# Shaping a minibinder against ribosomal protein bL21

The target was large ribosomal subunit protein bL21 from Mycoplasmopsis synoviae: MFAIIETGGKQILVKEGDSIYVEKLEGQEKSEVKFDKVLAVNDVFGKPYVTGAVVHGTIEKQGKAKKIVVYRHNPKSTHKRKLGHRQPYTLVKITKIKGK

The starting design was a helical minibinder of 85 residues: GEEEEEEEDFRYYMRRIFRNMDSPLAIVRYLSELIRRMARRRGGRPTPAMRRKYRRMLRRFFEMMEEGASKREIYNALRRIYFEQ

Predicted complex (target, then binder):
Amino acid sequence: MFAIIETGGKQILVKEGDSIYVEKLEGQEKSEVKFDKVLAVNDVFGKPYVTGAVVHGTIEKQGKAKKIVVYRHNPKSTHKRKLGHRQPYTLVKITKIKGK
Amino acid sequence: GEEEEEEEDFRYYMRRIFRNMDSPLAIVRYLSELIRRMARRRGGRPTPAMRRKYRRMLRRFFEMMEEGASKREIYNALRRIYFEQ
């Protein structure tokens, strides 16, 4: 059994036992999380979400990705500010997929 | 013949998938459509065996993508599953 979930504006295919990186979620390690924006479960597709479907997971890690330097040019001239930024992420172990 | 038609179906949907490899939903949808077309050619709705074939193909696709396999390697692997009895 697999599902496609939508989180952080991304589509992720998951099955039970997978560990996936998602955009930061609230909670500490070992906390449970639910993904209720389920686009598909096996061959059942939502419109856009499959009603009654849910994907459960457990937070394994909270972290930050590598630094990203963000430059912004001035409109009609060069006006740059350098920004250091590391994207927060959450590592989630998928524990259960409940289909419809 | 019939094998030629099923081969053309497979090729058609794999081309669609390869053009949409950044969309898991599109990939899953096109593989599902391919299996439904197989069922229709055989006079019905997808059987449990065809649904298992669909899941095997989809699992293999994403495994091979993660391993960095080429499109040709993926095509050949999925073709073997598609045409298994």
């Amino acid at each position: 059994m697999f599902a496609i979930i939508e989180t952080g504006g991304k589509q992720i295919l998951v099955k039970e036992g997978d560990s996936i990186y998602v955009e930061k979620l609230e909670g500490q390690e070992k906390s449970e999380v639910k993904f209720d924006k389920v686009l598909a479960v096996n061959d059942v597709f939502g419109k856009p979400y499959v009603t009654g479907a849910v994907v459960h997971g457990t937070i394994e890690k909270q972290g930050k990705a590598k630094k990203i330097v963000v430059y912004r040019h001035n409109p009609k001239s060069t006006h740059k500010r350098k920004l250091g930024h590391r994207q927060p992420y959450t590592l989630v172990k998928i524990t259960k997929i409940k289909g419809k | 013949g019939e094998e030629e038609e099923e081969e053309e179906d497979f090729r058609y949907y794999m081309r669609r998938i390869f053009r949409n490899m950044d969309s898991p939903l599109a990939i899953v949808r096109y593989l599902s459509e391919l299996i439904r077309r197989m069922a229709r050619r055989r006079g019905g709705r997808p059987t449990p065996a065809m649904r298992r074939k669909y899941r095997r193909m989809l699992r293999r696709f994403f495994e091979m993508m993660e391993e960095g396999a080429s499109k040709r390697e993926i095509y050949n692997a999925l073709r073997r599953i598609y045409f298994e009895q």

Let's begin with the site. The target offered a hydrophobic patch of Phe2, Ile4, Leu13, Leu39 and Phe45, along with the polar residues Gln11, Asn42 and Asp43. The binder's second helix lay against Ile4, Gln11 and Phe45, while its third reached Phe2, Leu13 and the loop carrying Asn42 and Asp43.

Every structure and outcome here was computed rather than measured. At each step, a script made mutations in the running best, and the result was compared with that design.

## 1. S32Y/F62Y

For the binder carrying S32Y/F62Y, predicted association was strongly favored over the start. In helix 2, Ser32 had touched only target Phe45. Tyrosine kept that contact and reached target Asp43, packing against it and forming a hydrogen bond. In helix 3, Tyr62 rested on target Leu13, as phenylalanine had. A ring tipped with a hydroxyl plausibly suited this mixed surface, though neither mutation was tested alone. Both were carried forward.

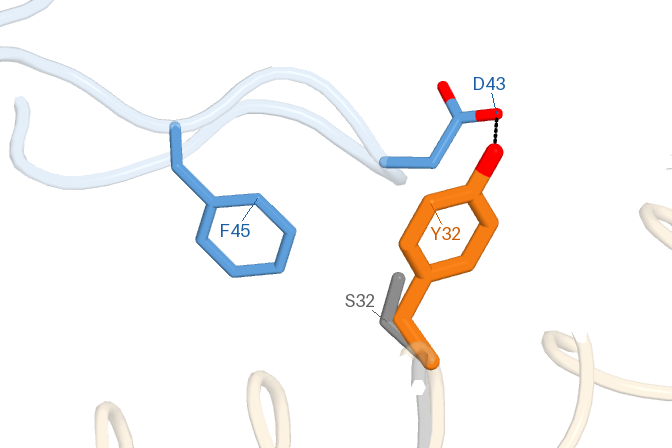
S32Y beside target Asp43 and Phe45, with the old side chain in gray, the new one in orange and target residues in blue. The close-ups each come from a single predicted structure, whose polar contacts are dashed; the text goes by what most predictions agree on, which may be fewer bonds.

## 2. R29L/R51H

What R29L/R51H did, basically, was sharply reduce predicted binding. Leu29 leaned on target Phe45 just as arginine had. In helix 3, His51 still hydrogen-bonded to target Asp43, but Arg51's salt bridge was gone. Histidine is shorter and mostly neutral, so the lost charge pairing seemed the likelier cause. The running best stayed.

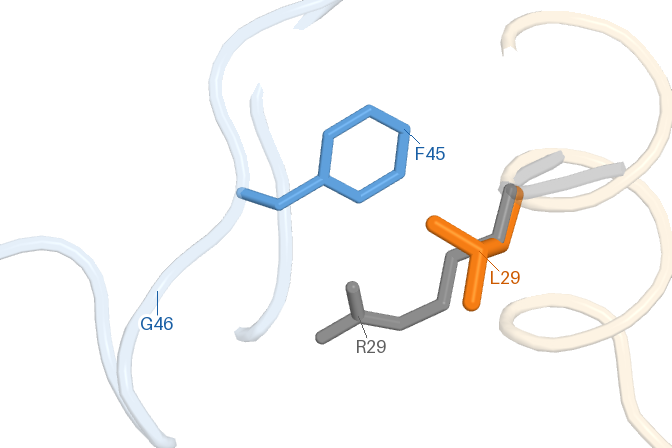
R29L with target Phe45 and Gly46.

## 3. R16E/E66Q

R16E/E66Q likely left complex formation about where it was. Binder positions 16, in helix 1, and 66, in helix 3, had no lasting contact with the target before or after, which presumably made their charges unimportant. Neither mutation was kept.

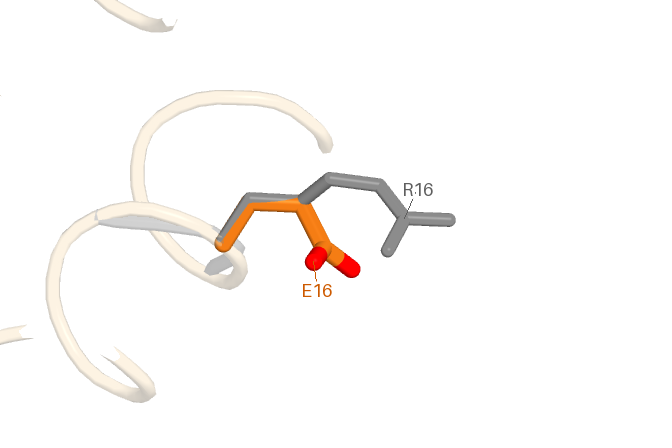
R16E, with no target residue near enough to be drawn.

## 4. E2P/R59E

With E2P/R59E, modelled association was slightly favored over the running best. Binder position 2 stayed off the interface. In helix 3, Arg59 had lacked a stable partner, whereas Glu59 just grazed target Lys15. Swapping a positive charge for a negative one near a lysine may have helped, but so faint a contact was thin evidence. Both mutations joined the running best.

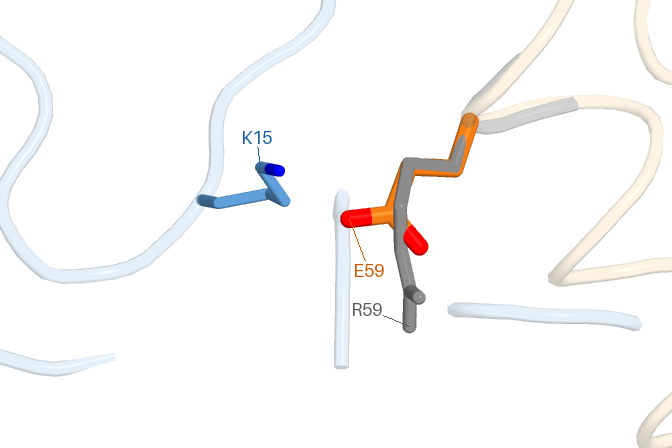
R59E near target Lys15, with the old binder laid onto the new pose.

## 5. S23D/Y54K

What S23D/Y54K did was cut predicted binding severely. The binder's Tyr54, in helix 3, had packed against target Phe2, Asn42 and Asp43 and hydrogen-bonded to the Asn42 backbone. Lysine replaced all that with a salt bridge to Asp43, and binder Tyr32 lost its own hold on that aspartate. In the loop before helix 2, Asp23 gave up serine's hydrogen bond to target Gln11. New contacts with target His73 evidently did not make up the difference, and the pair was dropped.

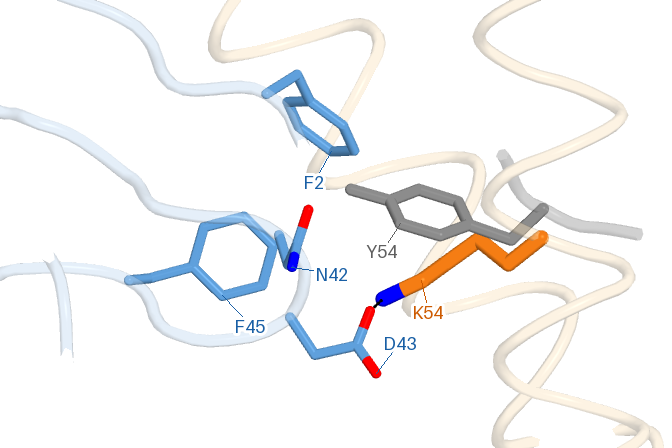
Y54K among target Phe2, Asn42, Asp43 and Phe45.

## 6. Y32K/Y54W

Y32K/Y54W likely disfavored complex formation, and by a wide margin. Lys32 still lay against target Asp43 and Phe45 and formed a salt bridge with Asp43, but binder Arg51 lost its bridge there. Trp54 retained tyrosine's packing partners without the hydrogen bond to the target's Asn42 backbone. Perhaps the lysine merely displaced the arginine while the tryptophan sacrificed a well-placed hydroxyl. Neither was kept.

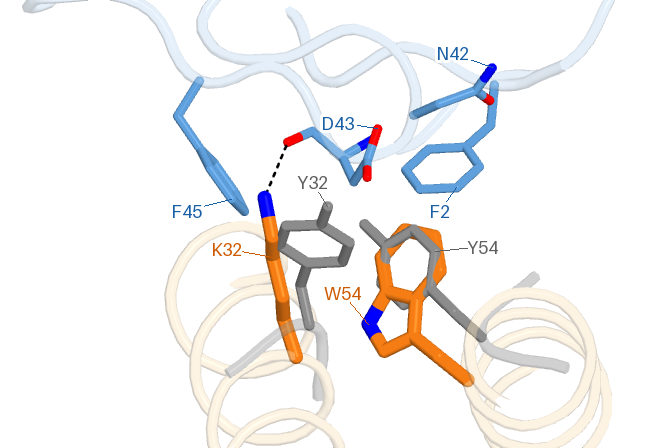
Y54W and Y32K with target Phe2, Asn42, Asp43 and Phe45.

## 7. M21V/M65I

For the binder carrying M21V/M65I, computed association was on par with the running best. The methionines, in a loop and in helix 3, had not engaged the target consistently, and nor did their branched replacements. The running best was unchanged.

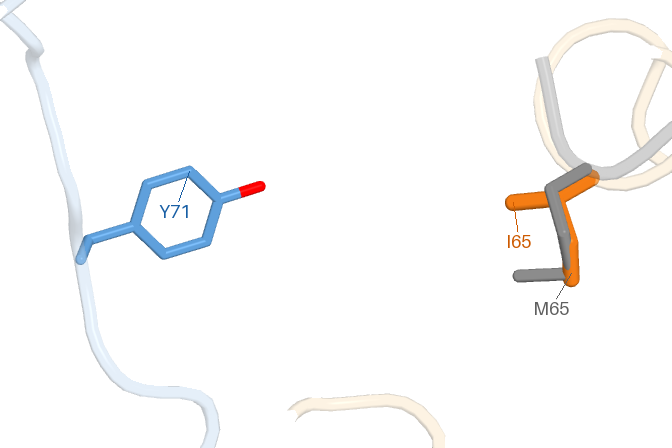
M65I with target Tyr71.

## 8. E59R/Y62F

The effect of E59R/Y62F, which restored two starting residues, was a large fall in predicted binding. Arg59 left target Lys15 for Phe2, and Phe62 remained on target Leu13. Elsewhere, binder Val28 and Tyr54 came away from target Phe2, and binder Arg51 lost its salt bridge. Recall that the step introducing Glu59 had brought only a slight gain. That hinted at a role for the Tyr62 hydroxyl, although its contacts did not show why. Glu59 and Tyr62 stayed.

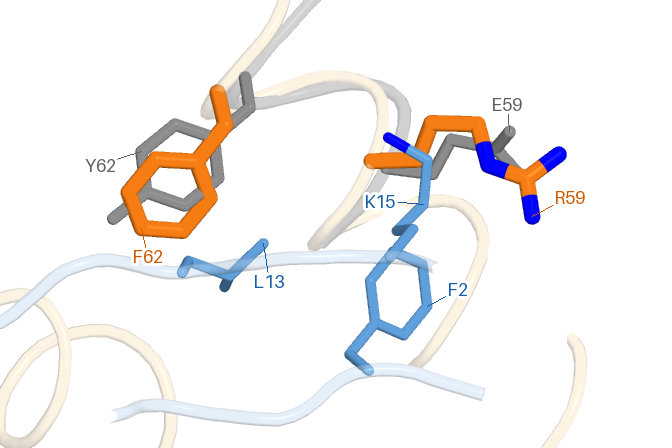
Y62F and E59R with target Phe2, Leu13 and Lys15.

## 9. P24L/Y32M/M65K

P24L/Y32M/M65K was predicted to disfavor complex formation heavily. Beforehand, binder Pro24 had sat on target Ile4 and Gln11, binder Tyr32 had spanned target Asp43 and Phe45, and Met65 had lacked a regular partner. The mutant could not be placed reliably, so there were no new contacts to interpret. Losing the ring and hydroxyl of Tyr32 was one possible cause. None of the three was adopted at this step.

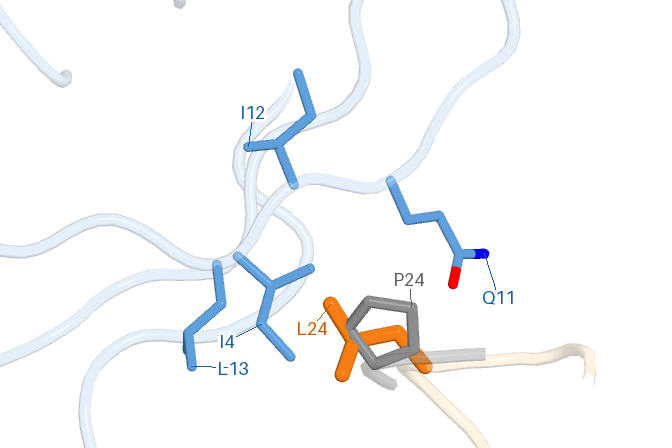
P24L with target Ile4, Gln11, Ile12 and Leu13.

## 10. V28W/L58F

With V28W/L58F, predicted association was disfavored relative to the running best. In helix 2, Trp28 kept valine's contacts with target Phe2, Ile4 and Phe45, extended to Asp43 and hydrogen-bonded to the Asn42 backbone. Meanwhile, binder Tyr54 lost its bond to that backbone, and binder Tyr32 its bond to Asp43. Phe58 touched target Phe2 and Leu13, as leucine had. The bulky indole seemed to intrude on the tyrosines, and the pair was discarded.

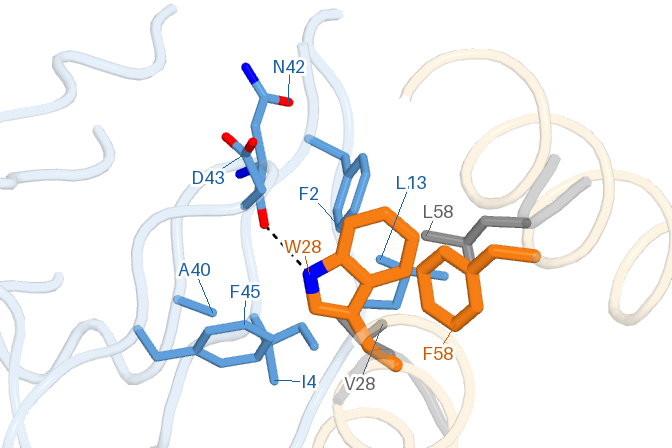
V28W and L58F with target Phe2, Ile4, Leu13, Ala40, Asn42, Asp43 and Phe45.

## 11. S23T/Y32V

What S23T/Y32V did, basically, was reduce modelled binding. Thr23 only brushed target Gln11, where serine had made a hydrogen bond, and Val32 scarcely reached target Asp43 and Phe45. The binder also lost Arg51's salt bridge and Tyr54's bond to target Asn42. Valine was probably too short to support this network, though the threonine may have shared the blame. Both were set aside.

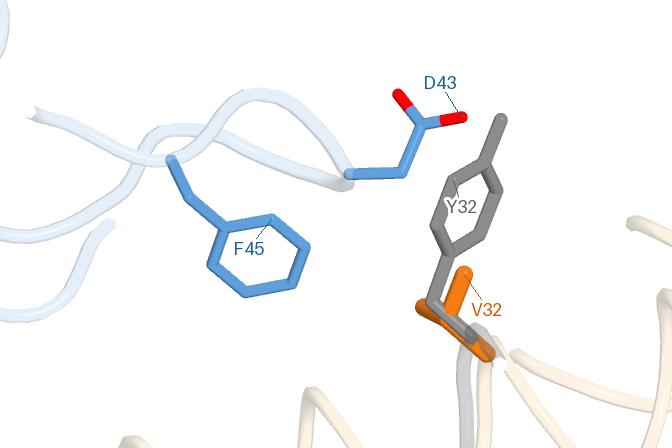
Y32V with target Asp43 and Phe45.

## 12. S23N/P24L/V28A

S23N/P24L/V28A likely favored complex formation, and strongly. Where Pro24 had touched target Ile4 and Gln11, Leu24 also covered Ile12 and Leu13 and made a backbone hydrogen bond to Gln11. Unlike proline, leucine has a backbone NH to donate, which may have helped it meet the target strand. Ala28 kept only target Phe45, and Asn23 lost serine's hydrogen bond to Gln11. In helix 3, binder Arg55 settled onto target Phe2 and Asn42, and Glu59 onto Phe2.

Notice that P24L had also appeared in step 9, with the opposite outcome, so its companions mattered. Here Tyr32 was intact, and the small alanine may have let the helices seat differently. All three mutations entered the running best.

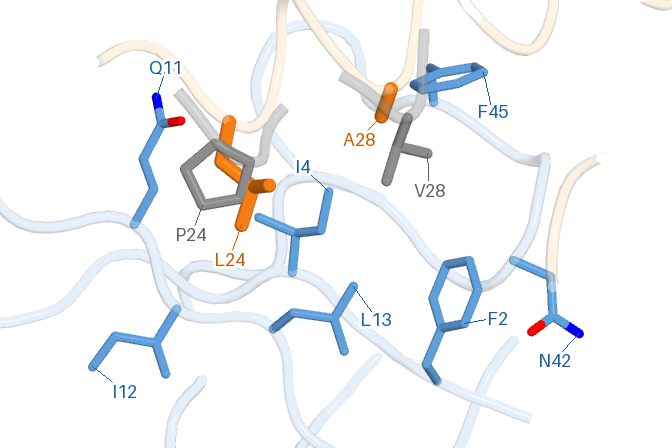
P24L and V28A with target Phe2, Ile4, Gln11, Ile12, Leu13, Asn42 and Phe45.

## 13. A28Y/Y62I

For the binder carrying A28Y/Y62I, computed association was strongly disfavored relative to the running best. Ala28 had rested on target Phe45 and Tyr62 on target Leu13, but no trustworthy arrangement emerged for the mutant. Crowding at binder position 28 would have echoed step 10, and the loss of Tyr62 step 8, so either could have contributed. The running best stood.

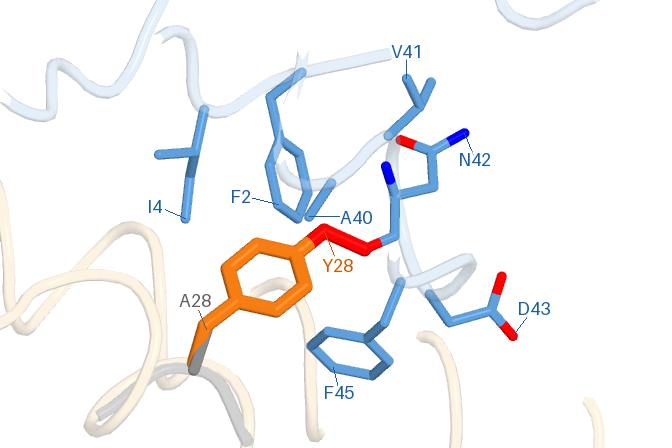
A28Y with target Phe2, Ile4, Ala40, Val41, Asn42, Asp43 and Phe45.

## 14. L25T/R51N/E59M

What L25T/R51N/E59M did was weaken predicted binding. In helix 2, Thr25 kept leucine's backbone bond to target Gln11 and its contact with Leu39, and gained further hydrogen bonding to Gln11, but let go of Phe45. Asn51 hardly reached target Asp43, ending the salt bridge. Met59 spread from target Phe2 onto Leu13 and Lys15. The gains apparently did not repay the lost packing and charge pairing, and none was retained.

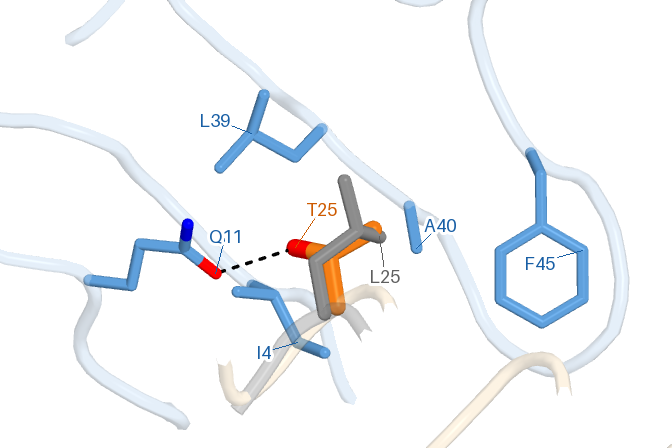
L25T with target Ile4, Gln11, Leu39, Ala40 and Phe45.

## 15. E59D/K71Q

E59D/K71Q likely left complex formation essentially unaffected. Asp59 traded glutamate's contact with target Phe2 for a salt bridge to Lys15, while binder Leu58 slipped off target Leu13, so gains and losses may have cancelled. Binder position 71, in helix 4, had no persistent partner either way. The pair was not carried forward.

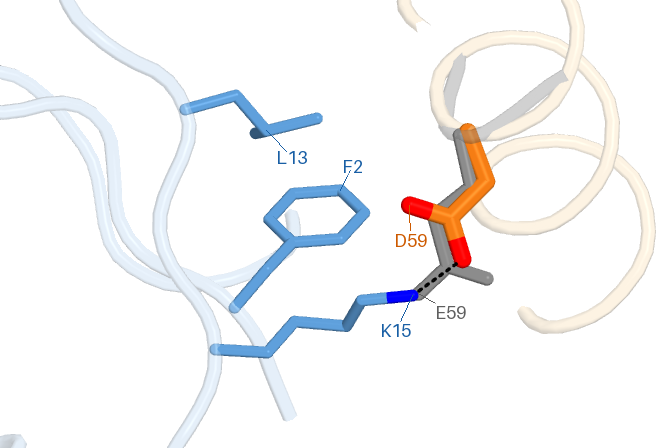
E59D with target Phe2, Leu13 and Lys15.

## 16. A28T/Y54Q/K71M

With A28T/Y54Q/K71M, modelled association fell far below that of the running best. The binder's placement was too uncertain to read contacts from. Glutamine removed the Tyr54 ring that had lain against target Phe2, Asn42 and Asp43, and threonine added a polar branch where Ala28 had met target Phe45. Both were likelier culprits than the change at binder Lys71, which had been outside the interface. All were dropped.

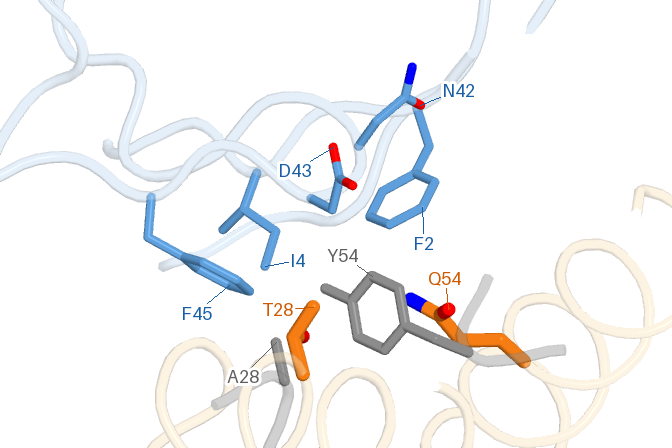
A28T and Y54Q with target Phe2, Ile4, Asn42, Asp43 and Phe45.

## 17. R29I/K71N

What R29I/K71N did, basically, was leave predicted binding as it was. Ile29 lay on target Phe45 as arginine had, suggesting that this contact needed no charge. Binder Asn71 hydrogen-bonded to target His73, and binder Asp22 engaged target Arg72 and Asn74. However, binder Leu25 and Leu58 came off target Phe45 and Leu13, respectively, which may have offset those additions. Neither mutation was kept.

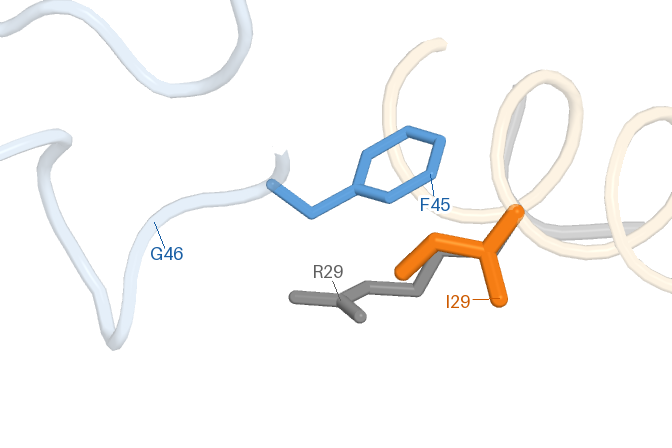
R29I with target Phe45 and Gly46.

## The final design

The overall best came from step 12. It carried E2P/S23N/P24L/V28A/S32Y/R59E/F62Y and was predicted to bind far better than the start, with a confidently modelled interface.

Its sequence was: GPEEEEEEDFRYYMRRIFRNMDNLLAIARYLYELIRRMARRRGGRPTPAMRRKYRRMLERFYEMMEEGASKREIYNALRRIYFEQ

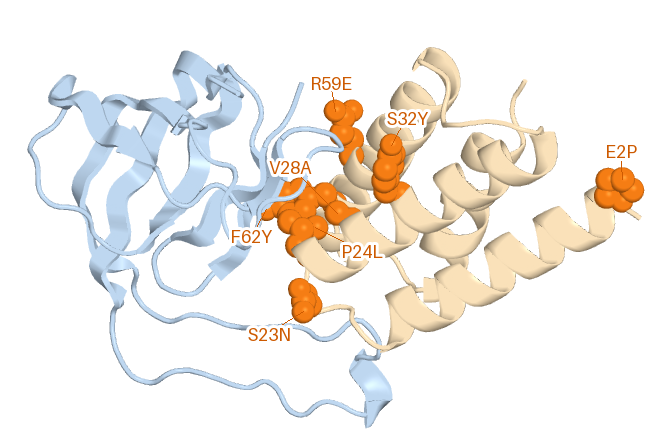
The whole final complex, with the target in pale blue, the binder in pale orange and side chains that differ from the start as orange spheres.

## What this target wanted

So what should we take away? Since mutations always came in groups, preferences at single positions remain inferences. Along the target strand from Gln11 to Leu13, the predictions favored leucines at binder positions 24 and 25, combining backbone hydrogen bonds with hydrophobic packing. At binder position 28 they favored a small nonpolar side chain, while position 29 accepted arginine or isoleucine against target Phe45.

Around target Asn42 and Asp43, they favored tyrosines at binder positions 32 and 54, each supplying a ring and a hydrogen bond, with Arg51 providing the salt bridge. Binder Arg55, Leu58 and Tyr62 completed the cover over target Phe2 and Leu13, and either acidic residue served at binder position 59, near target Lys15.

The predictions argued against large aromatics at binder position 28, against replacing the tyrosines at 32, 54 or 62, and against shorter, neutral polar residues in place of Leu25 or Arg51. Mutations away from this interface offered little, and extra contacts tended not to pay when they disturbed the network around target Asn42 and Asp43.